The surface that this nanobody covers on ribonuclease VapC, from the Terrabacteria group, consists of a loop, the end of the helix leading into it, the strand leaving it, and a neighbouring patch where hydrophobic side chains lie beside acidic ones. All structures and changes in binding described here are computational predictions, unconfirmed by measurement.

Target sequence: MIALVDTGFLYALFDASDMHHKDAVEALQTPGLEPLLPDTVIVELAYLLQARLGHAQMRAYLKDLLTDLVLVSLNPEDLPRINTLLAEYADANLDFVDASIVAMAERLHVRHILTIDRRDFLLIRPKHIQYFTILP

Starting nanobody: QVQLVESGGGLVQAGGSLRLSCVVSGSTLSTNVAGWYRQAPGKQRELVAAINGDDSIEYVDSVKGRFTISKDNAKKTVYLQMNSLKPEDTADYFCNLRDLDGGIRNVWGQGTQVTVSS

A model of the two together, with the target as the first chain:
Amino acid sequence: MIALVDTGFLYALFDASDMHHKDAVEALQTPGLEPLLPDTVIVELAYLLQARLGHAQMRAYLKDLLTDLVLVSLNPEDLPRINTLLAEYADANLDFVDASIVAMAERLHVRHILTIDRRDFLLIRPKHIQYFTILP
Amino acid sequence: QVQLVESGGGLVQAGGSLRLSCVVSGSTLSTNVAGWYRQAPGKQRELVAAINGDDSIEYVDSVKGRFTISKDNAKKTVYLQMNSLKPEDTADYFCNLRDLDGGIRNVWGQGTQVTVSS
């Protein structure tokens, strides 16, 4: 079972004081789950880790993350799809990183999203499936 | 450092059995996800079976009813009992640990070859 991770999920995983920390850990205890790391998530996560936990903790967590997760990259052909998604879901304030995750999921045929904020992804109707499966 | 050492592979006739073992050092099984994966020549690595700390288990459909994953937390060992072996089970078998202590880390063993002859 392959899943794309979002920023809030990874932040919750790394910050033991986060109210969703336990839920993030439990989701990753799912047998046979293979998490994929979008490169757009790295930029947003690095900012949050430094701002909230400090530069030393940001460096430590990014080192582990980049060593141990399979990285997936934004392609130039994803950008037109991202623009369409941002326009279509403007009323929901879909952000660029979430739109990039949707576009990558469509291109890679991924059905599962690891997120602690289900609202954004439950509203999305991707092109490759009727709806995403959200974990936790 | 976390290390995984597989053993128990070998040559076996179709219909036979093998038991694979994976010894984990530098971590624990009680809070982590352990699994067996396999890779035949020229093919992508695929999940065979996984077990978490709560003994929740996943199998690939092709091995259900024939293979059994288990673990011994005290010995830090993960097992794969392979019964009713078929030539299509021939592959390198790899142990994996998803170590969730303080982050997310995937650790792989060196692999053990299983060859099933007809």

Residues are numbered sequentially along each chain, without an antibody numbering scheme. Initially, the binder's CDR1 meets target Gln29, CDR2 gathers around target Pro31, and framework Leu47 rests against target Gly32. CDR3 extends across the target's Leu13, Leu28, Leu33 and Leu69 and reaches its Asp64 and Asp68. Every swap is made in the binder, and each variant is compared with the parent sequence, the best design up to that point.

## Variant 1: charges in CDR3

The sequence containing Gly103→Asp + Asn106→Arg is predicted to bind much more loosely and is set aside. In the parent, Gly103 grazes target Leu13 and Phe14, while Asn106 hydrogen-bonds to the backbone of target Asp68. The variant has no reliable placement. A carboxylate beside hydrophobic residues and the loss of a short polar side chain are both plausible causes.

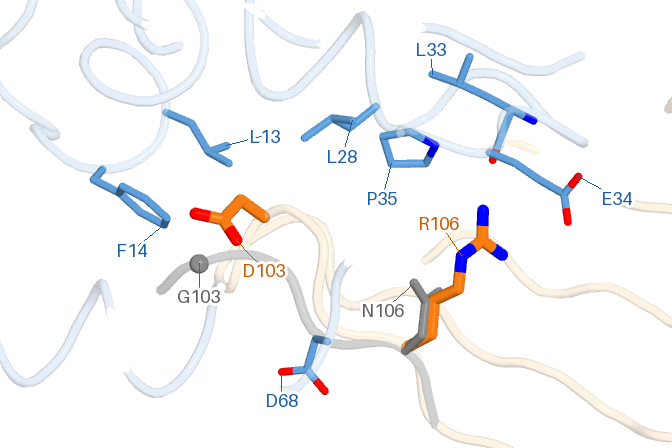
Gly103→Asp + Asn106→Arg overlaid on the parent's pose, with old side chains gray, new ones orange, and target residues, including Leu13, Phe14 and Asp68, blue. Here and below, any dashes link polar atoms that lie close in one sampled model; only those that persist from model to model count as bonds in the text.

## Variant 2: position 56

The Ser56→Leu variant is predicted to bind more strongly, and it becomes the parent sequence. Both side chains lie against target Pro31, so this CDR2 position keeps its partner. Leucine probably covers the nonpolar proline ring better than a small, polar serine can.

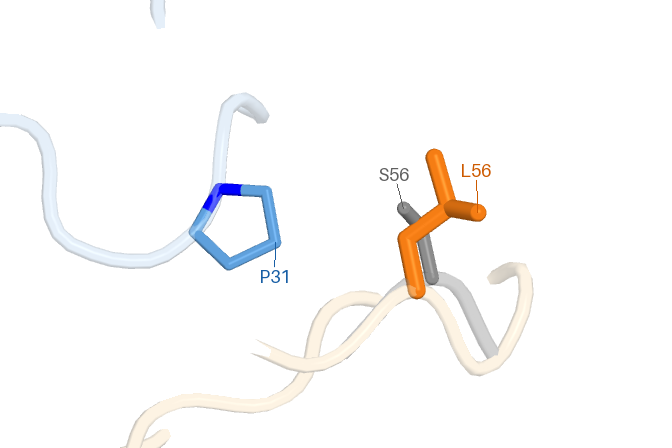
Ser56→Leu beside target Pro31.

## Variant 3: positions 31 and 104

As for Thr31→Ser + Ile104→Phe, the prediction is tighter binding, and both swaps are carried forward. In CDR1, serine preserves the backbone hydrogen bond to target Gln29. In CDR3, phenylalanine keeps isoleucine's contacts with target Leu13, Leu28 and Leu69 and also reaches Asp68. Binder Asn106 now nestles against that aspartate and bonds to it through its own backbone, while binder Arg105 stops resting against it. The larger ring may fill the hydrophobic patch better, although neither swap is tested alone.

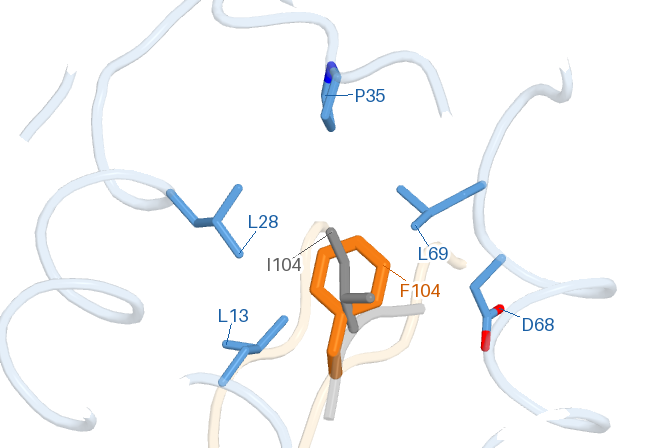
Ile104→Phe among target Leu13, Leu28, Asp68 and Leu69.

## Variant 4: positions 58, 99 and 102

Glu58→Tyr + Asp99→Ile + Gly102→Asp leaves the binder's predicted hold tighter, and all three swaps enter the parent sequence. Tyr58 in CDR2 lies over target Pro31 and Gly32, as the glutamate does, and an aromatic ring may suit this uncharged surface better. CDR3 positions 99 and 102 make no lasting target contact before or after, though they could influence loop shape. Binder Leu47 gains contact with target Glu34, and binder Leu100 loses one with target Val25. The credit cannot be divided among the swaps.

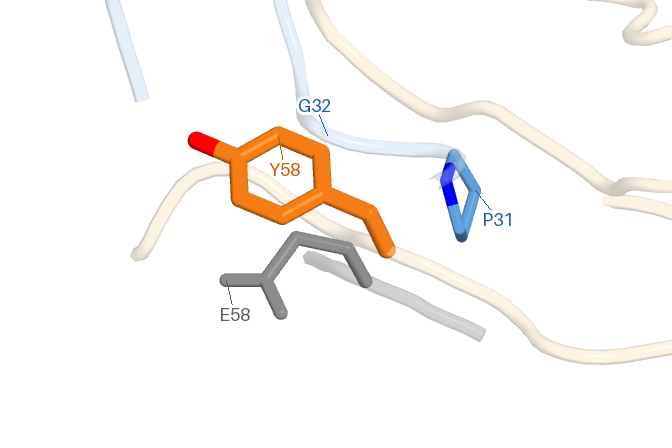
Glu58→Tyr beside target Pro31 and Gly32.

## Variant 5: positions 31, 98 and 104

For Ser31→Gly + Arg98→Leu + Phe104→Ser, the computed verdict is strongly detrimental. In the parent, Arg98 of CDR3 hydrogen-bonds to the backbone of target Leu28 and Leu33, Phe104 covers the hydrophobic patch, now including target Phe14, and Ser31 bonds to target Gln29. The variant finds no dependable binding position, perhaps because it gives up a polar anchor and a large nonpolar surface together.

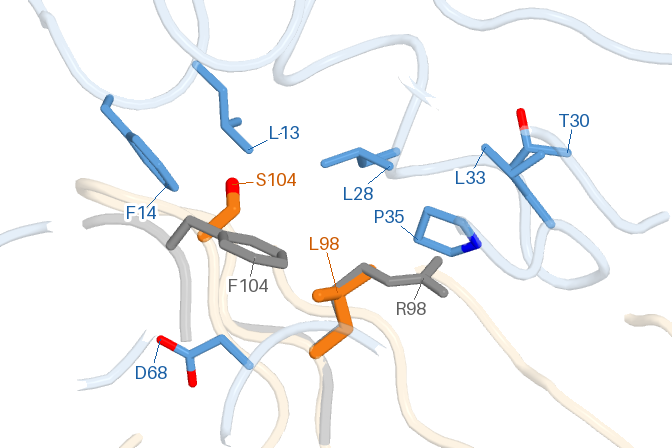
Arg98→Leu + Phe104→Ser overlaid on the parent's pose, near target Leu13, Phe14, Leu28 and Leu33.

## Variant 6: positions 50, 56 and 104

The sequence containing Ala50→Met + Leu56→Glu + Phe104→Trp is expected to bind far more loosely. The parent's Ala50 and Leu56 both touch target Pro31, and its Phe104 occupies the hydrophobic patch. With the variant's placement uncertain, no new contacts can be described. Methionine or tryptophan may be too bulky, and glutamate puts charge beside the proline.

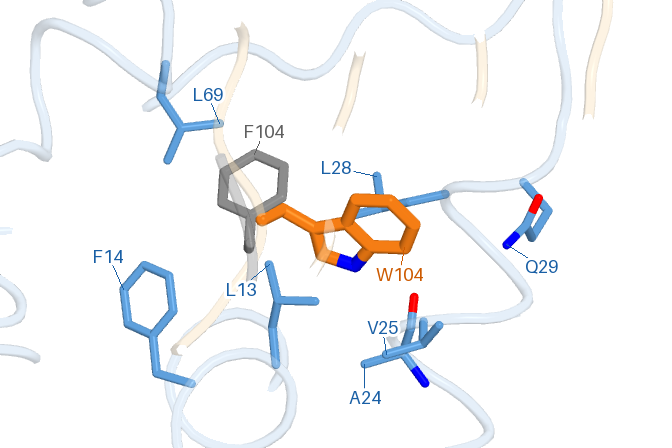
Phe104→Trp overlaid on the parent's pose, near target Leu13, Phe14, Leu28 and Leu69.

## Variant 7: positions 56 and 105

The Leu56→Ile + Arg105→Glu variant is predicted to bind much more weakly. The parent's Arg105, in CDR3, by this stage forms a salt bridge with target Asp68, whereas glutamate finds no stable partner. The binder shifts: Ile56 meets target Arg118 and Leu122 instead of Pro31, and binder Ser31 loses its bond to target Gln29. Repulsion from the acidic patch seems a likelier cause than the conservative isoleucine swap, but this remains an inference.

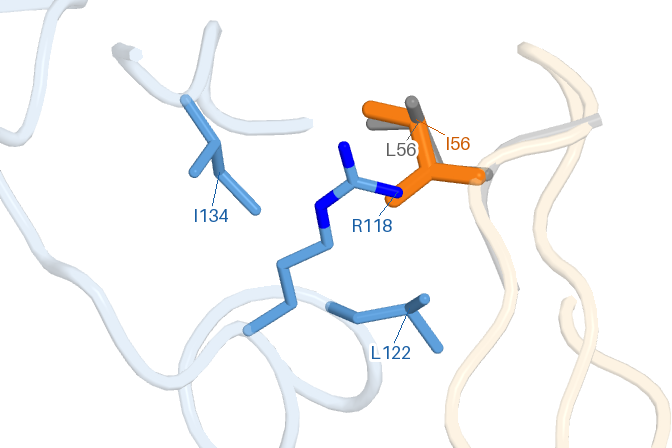
Leu56→Ile near target Arg118 and Leu122, with the parent overlaid on the variant's pose.

## Variant 8: position 98

With Arg98→Leu alone, predicted binding is far looser. No credible arrangement of the complex emerges. Leucine could in principle retain nonpolar contact with target Leu28, but its side chain cannot donate hydrogen bonds to the backbone of Leu28 and Leu33. Those bonds therefore appear central, and this swap could by itself account for the result of variant 5.

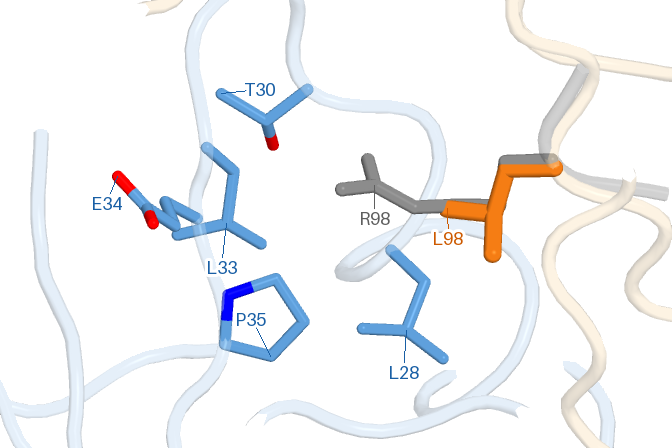
Arg98→Leu near target Leu28, Thr30 and Leu33.

## Variant 9: position 57

Ile57→Phe leaves the modelled hold looser than the parent's. Either side chain at this CDR2 position only brushes target Pro31, so the ring adds no evident contact. The salt bridge between binder Arg105 and target Asp68 disappears, an effect that the local contacts do not explain.

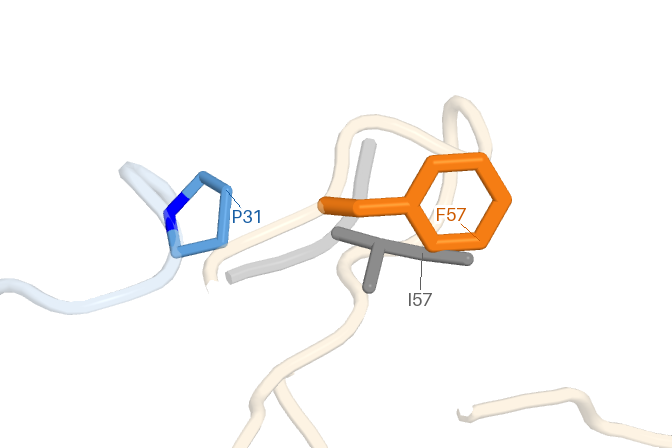
Ile57→Phe near target Pro31.

## Variant 10: position 105

The predicted verdict on Arg105→Gln is detrimental. Glutamine is long and polar but neutral, and the salt bridge with target Asp68 dwindles to a glancing contact. Binder Ser31 also loses its bond to target Gln29. This single swap suggests that positive charge matters here, consistent with the larger predicted loss in the variant carrying glutamate.

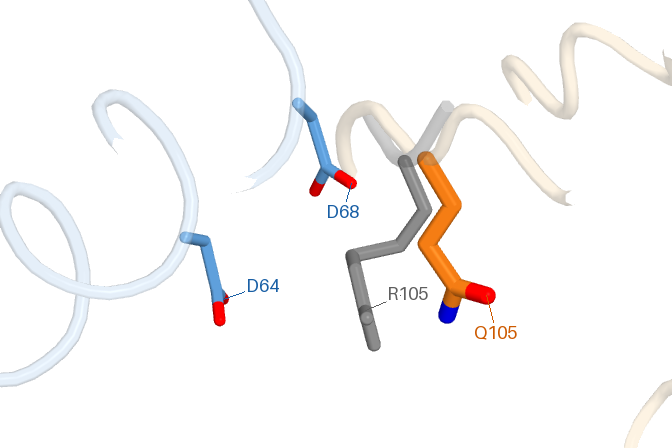
Arg105→Gln near target Asp64 and Asp68.

## Variant 11: positions 58 and 104

The sequence containing Tyr58→Val + Phe104→Ser is modelled as binding much more loosely. It removes the ring over target Pro31 and Gly32 together with the ring in the hydrophobic patch, and its position on the target becomes indeterminate. Lost nonpolar coverage is a reasonable explanation, though the two effects cannot be separated.

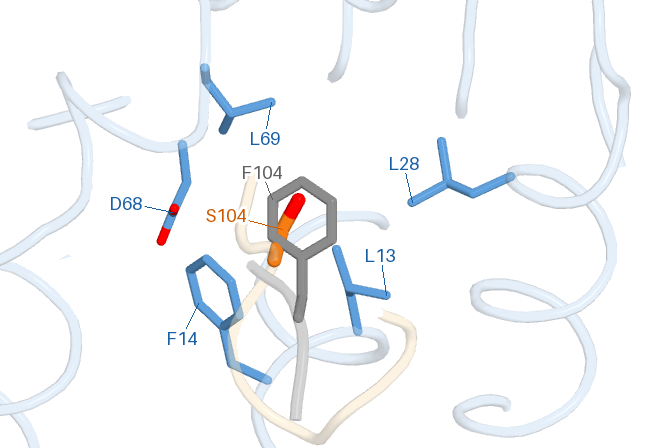
Phe104→Ser overlaid on the parent's pose, near target Leu13, Phe14, Leu28 and Leu69.

## Variant 12: positions 31, 50 and 104

The Ser31→Gly + Ala50→Ser + Phe104→Leu variant is expected to bind more weakly. Glycine retains the bond to target Gln29, which needs only the binder's backbone. Ser50 exchanges alanine's contact with target Pro31 for a hydrogen bond to the backbone of Gly32. Leu104 still meets target Leu13, Leu28 and Leu69 but misses Phe14 and Asp68. Binder Arg98 gains contact with target Pro35, while Arg105 loses its salt bridge. The new contacts apparently do not repay the losses.

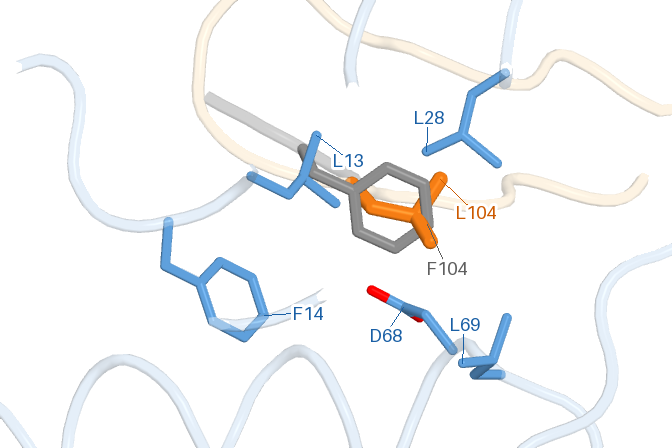
Phe104→Leu among target Leu13, Phe14, Leu28, Asp68 and Leu69.

## Variant 13: positions 56, 58 and 104

As for Leu56→Ser + Tyr58→Lys + Phe104→Ile, the expectation is looser binding. Ser56 and Lys58 keep their partners in the target loop but are more polar. Ile104, like leucine, falls short of target Phe14 and Asp68. Binder Leu47 loses contact with target Glu34, and the backbone of binder Asn106 no longer bonds to target Asp68. Positions 56 and 104 revert to their starting residues, so the decline agrees with variants 2 and 3.

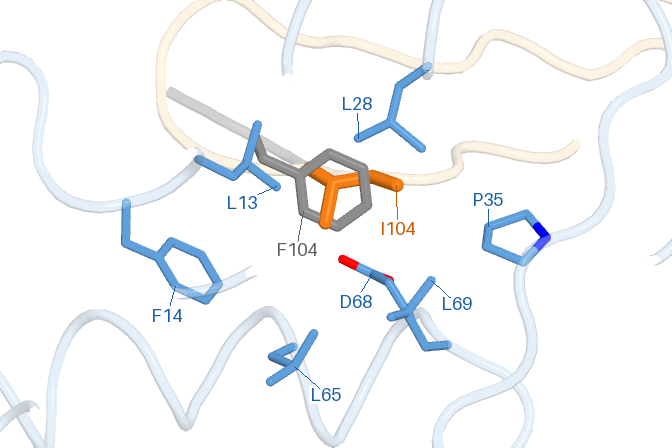
Phe104→Ile among target Leu13, Phe14, Leu28, Asp68 and Leu69.

## Variant 14: positions 56, 98 and 106

Leu56→Val + Arg98→Pro + Asn106→Ser leaves the computed hold far looser. The binder sits differently altogether. Val56 moves from target Pro31 to Arg118 and Leu122, Pro98 contacts target Arg125 instead of Leu28 and Leu33, and Ser106 has no persistent partner in place of target Asp68. Proline cannot supply arginine's side-chain hydrogen bonds, which may explain the relocation, though the other swaps could contribute.

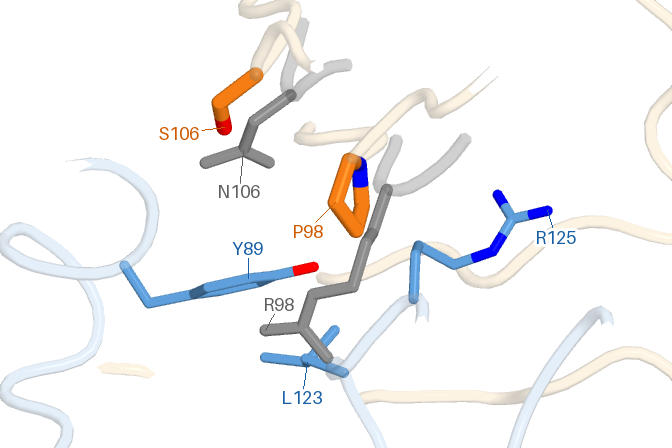
Arg98→Pro + Asn106→Ser near target Tyr89, Leu123 and Arg125, with the parent overlaid on the variant's pose.

## Variant 15: positions 31, 33 and 100

For Ser31→Thr + Val33→Ile + Leu100→Thr, the modelled verdict is strongly detrimental. Thr31 only skims target Gln29, without serine's hydrogen bond, and Ile33 in CDR1 keeps Gln29 but loses target Pro31. In CDR3, Thr100 retains target Leu28 and replaces leucine's close contact with Gln29 by a hydrogen bond. Binder Phe104 gains target Pro35, while the Arg105 salt bridge is lost. Since threonine at 31 does make its bond in the starting design, a change in how the binder sits may be responsible.

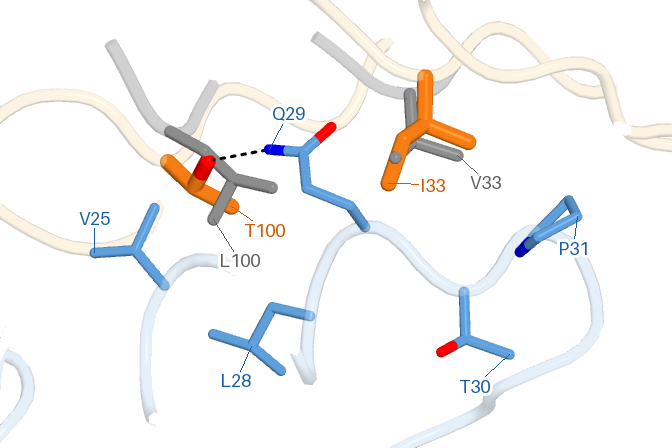
Val33→Ile + Leu100→Thr near target Leu28, Gln29 and Pro31.

## Variant 16: positions 100 and 106

The sequence containing Leu100→Ala + Asn106→Gln is predicted to bind far more loosely. Alanine reaches target Leu28 but not Gln29. Gln106 keeps the side-chain bond to the backbone of target Asp68 but loses asparagine's other interactions there. Although binder Phe104 again gains target Pro35, the Ser31 hydrogen bond, the Arg105 salt bridge and the nonpolar contact of Arg98 with target Leu28 all vanish. Shortening one side chain while lengthening another may unsettle the whole CDR3 fit.

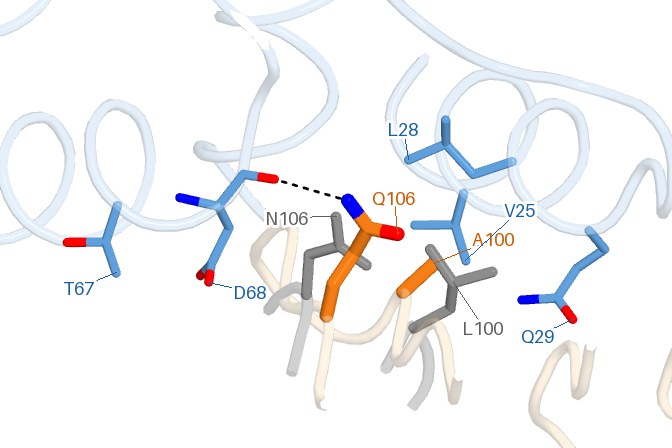
Leu100→Ala + Asn106→Gln near target Leu28, Gln29 and Asp68.

## What the target asks of a binder

The best design overall is variant 4, which carries Thr31→Ser + Ser56→Leu + Glu58→Tyr + Asp99→Ile + Gly102→Asp + Ile104→Phe. It is predicted to bind far better than the starting nanobody, and its interface is modelled with confidence.

Final sequence: QVQLVESGGGLVQAGGSLRLSCVVSGSTLSSNVAGWYRQAPGKQRELVAAINGDDLIYYVDSVKGRFTISKDNAKKTVYLQMNSLKPEDTADYFCNLRILDDGFRNVWGQGTQVTVSS

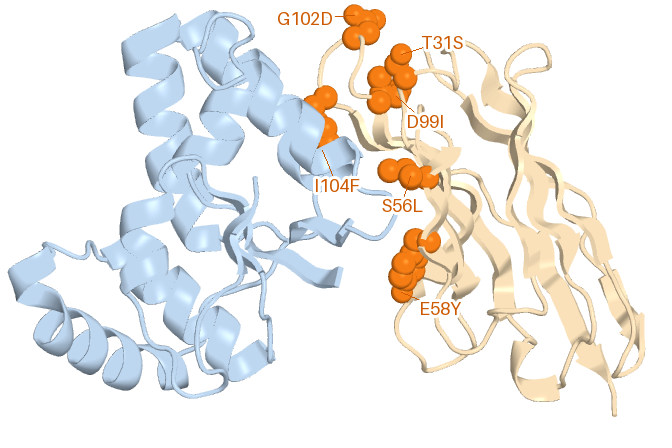
The final complex, with the target pale blue, the binder pale orange, and side chains that differ from the start as orange spheres.

The predictions favor a CDR3 that combines polar anchors with hydrophobic cover. Single swaps support arginine at binder position 98, bonding to the backbone of target Leu28 and Leu33, and arginine at 105, opposite target Asp68. Combined swaps point, less decisively, to phenylalanine at 104 over the target's Leu13, Phe14, Leu28 and Leu69, leucine at 100 against its Leu28 and Gln29, and asparagine at 106 beside its Asp68.

Around target Pro31, the predictions favor nonpolar or aromatic side chains: leucine at binder position 56, supported by its own swap, and probably tyrosine at 58 and a small alanine at 50. Binder Asn52, never varied, and the backbone of Ser31 supply hydrogen bonds to target Gln29.

The changes to avoid, on this computed evidence, are removing either arginine and placing phenylalanine at 57. Shrinking the side chains at 100 or 104, adding bulk at 50 or 104, and putting acidic residues at 56 or 103 also look unfavorable, although each appears only alongside other swaps.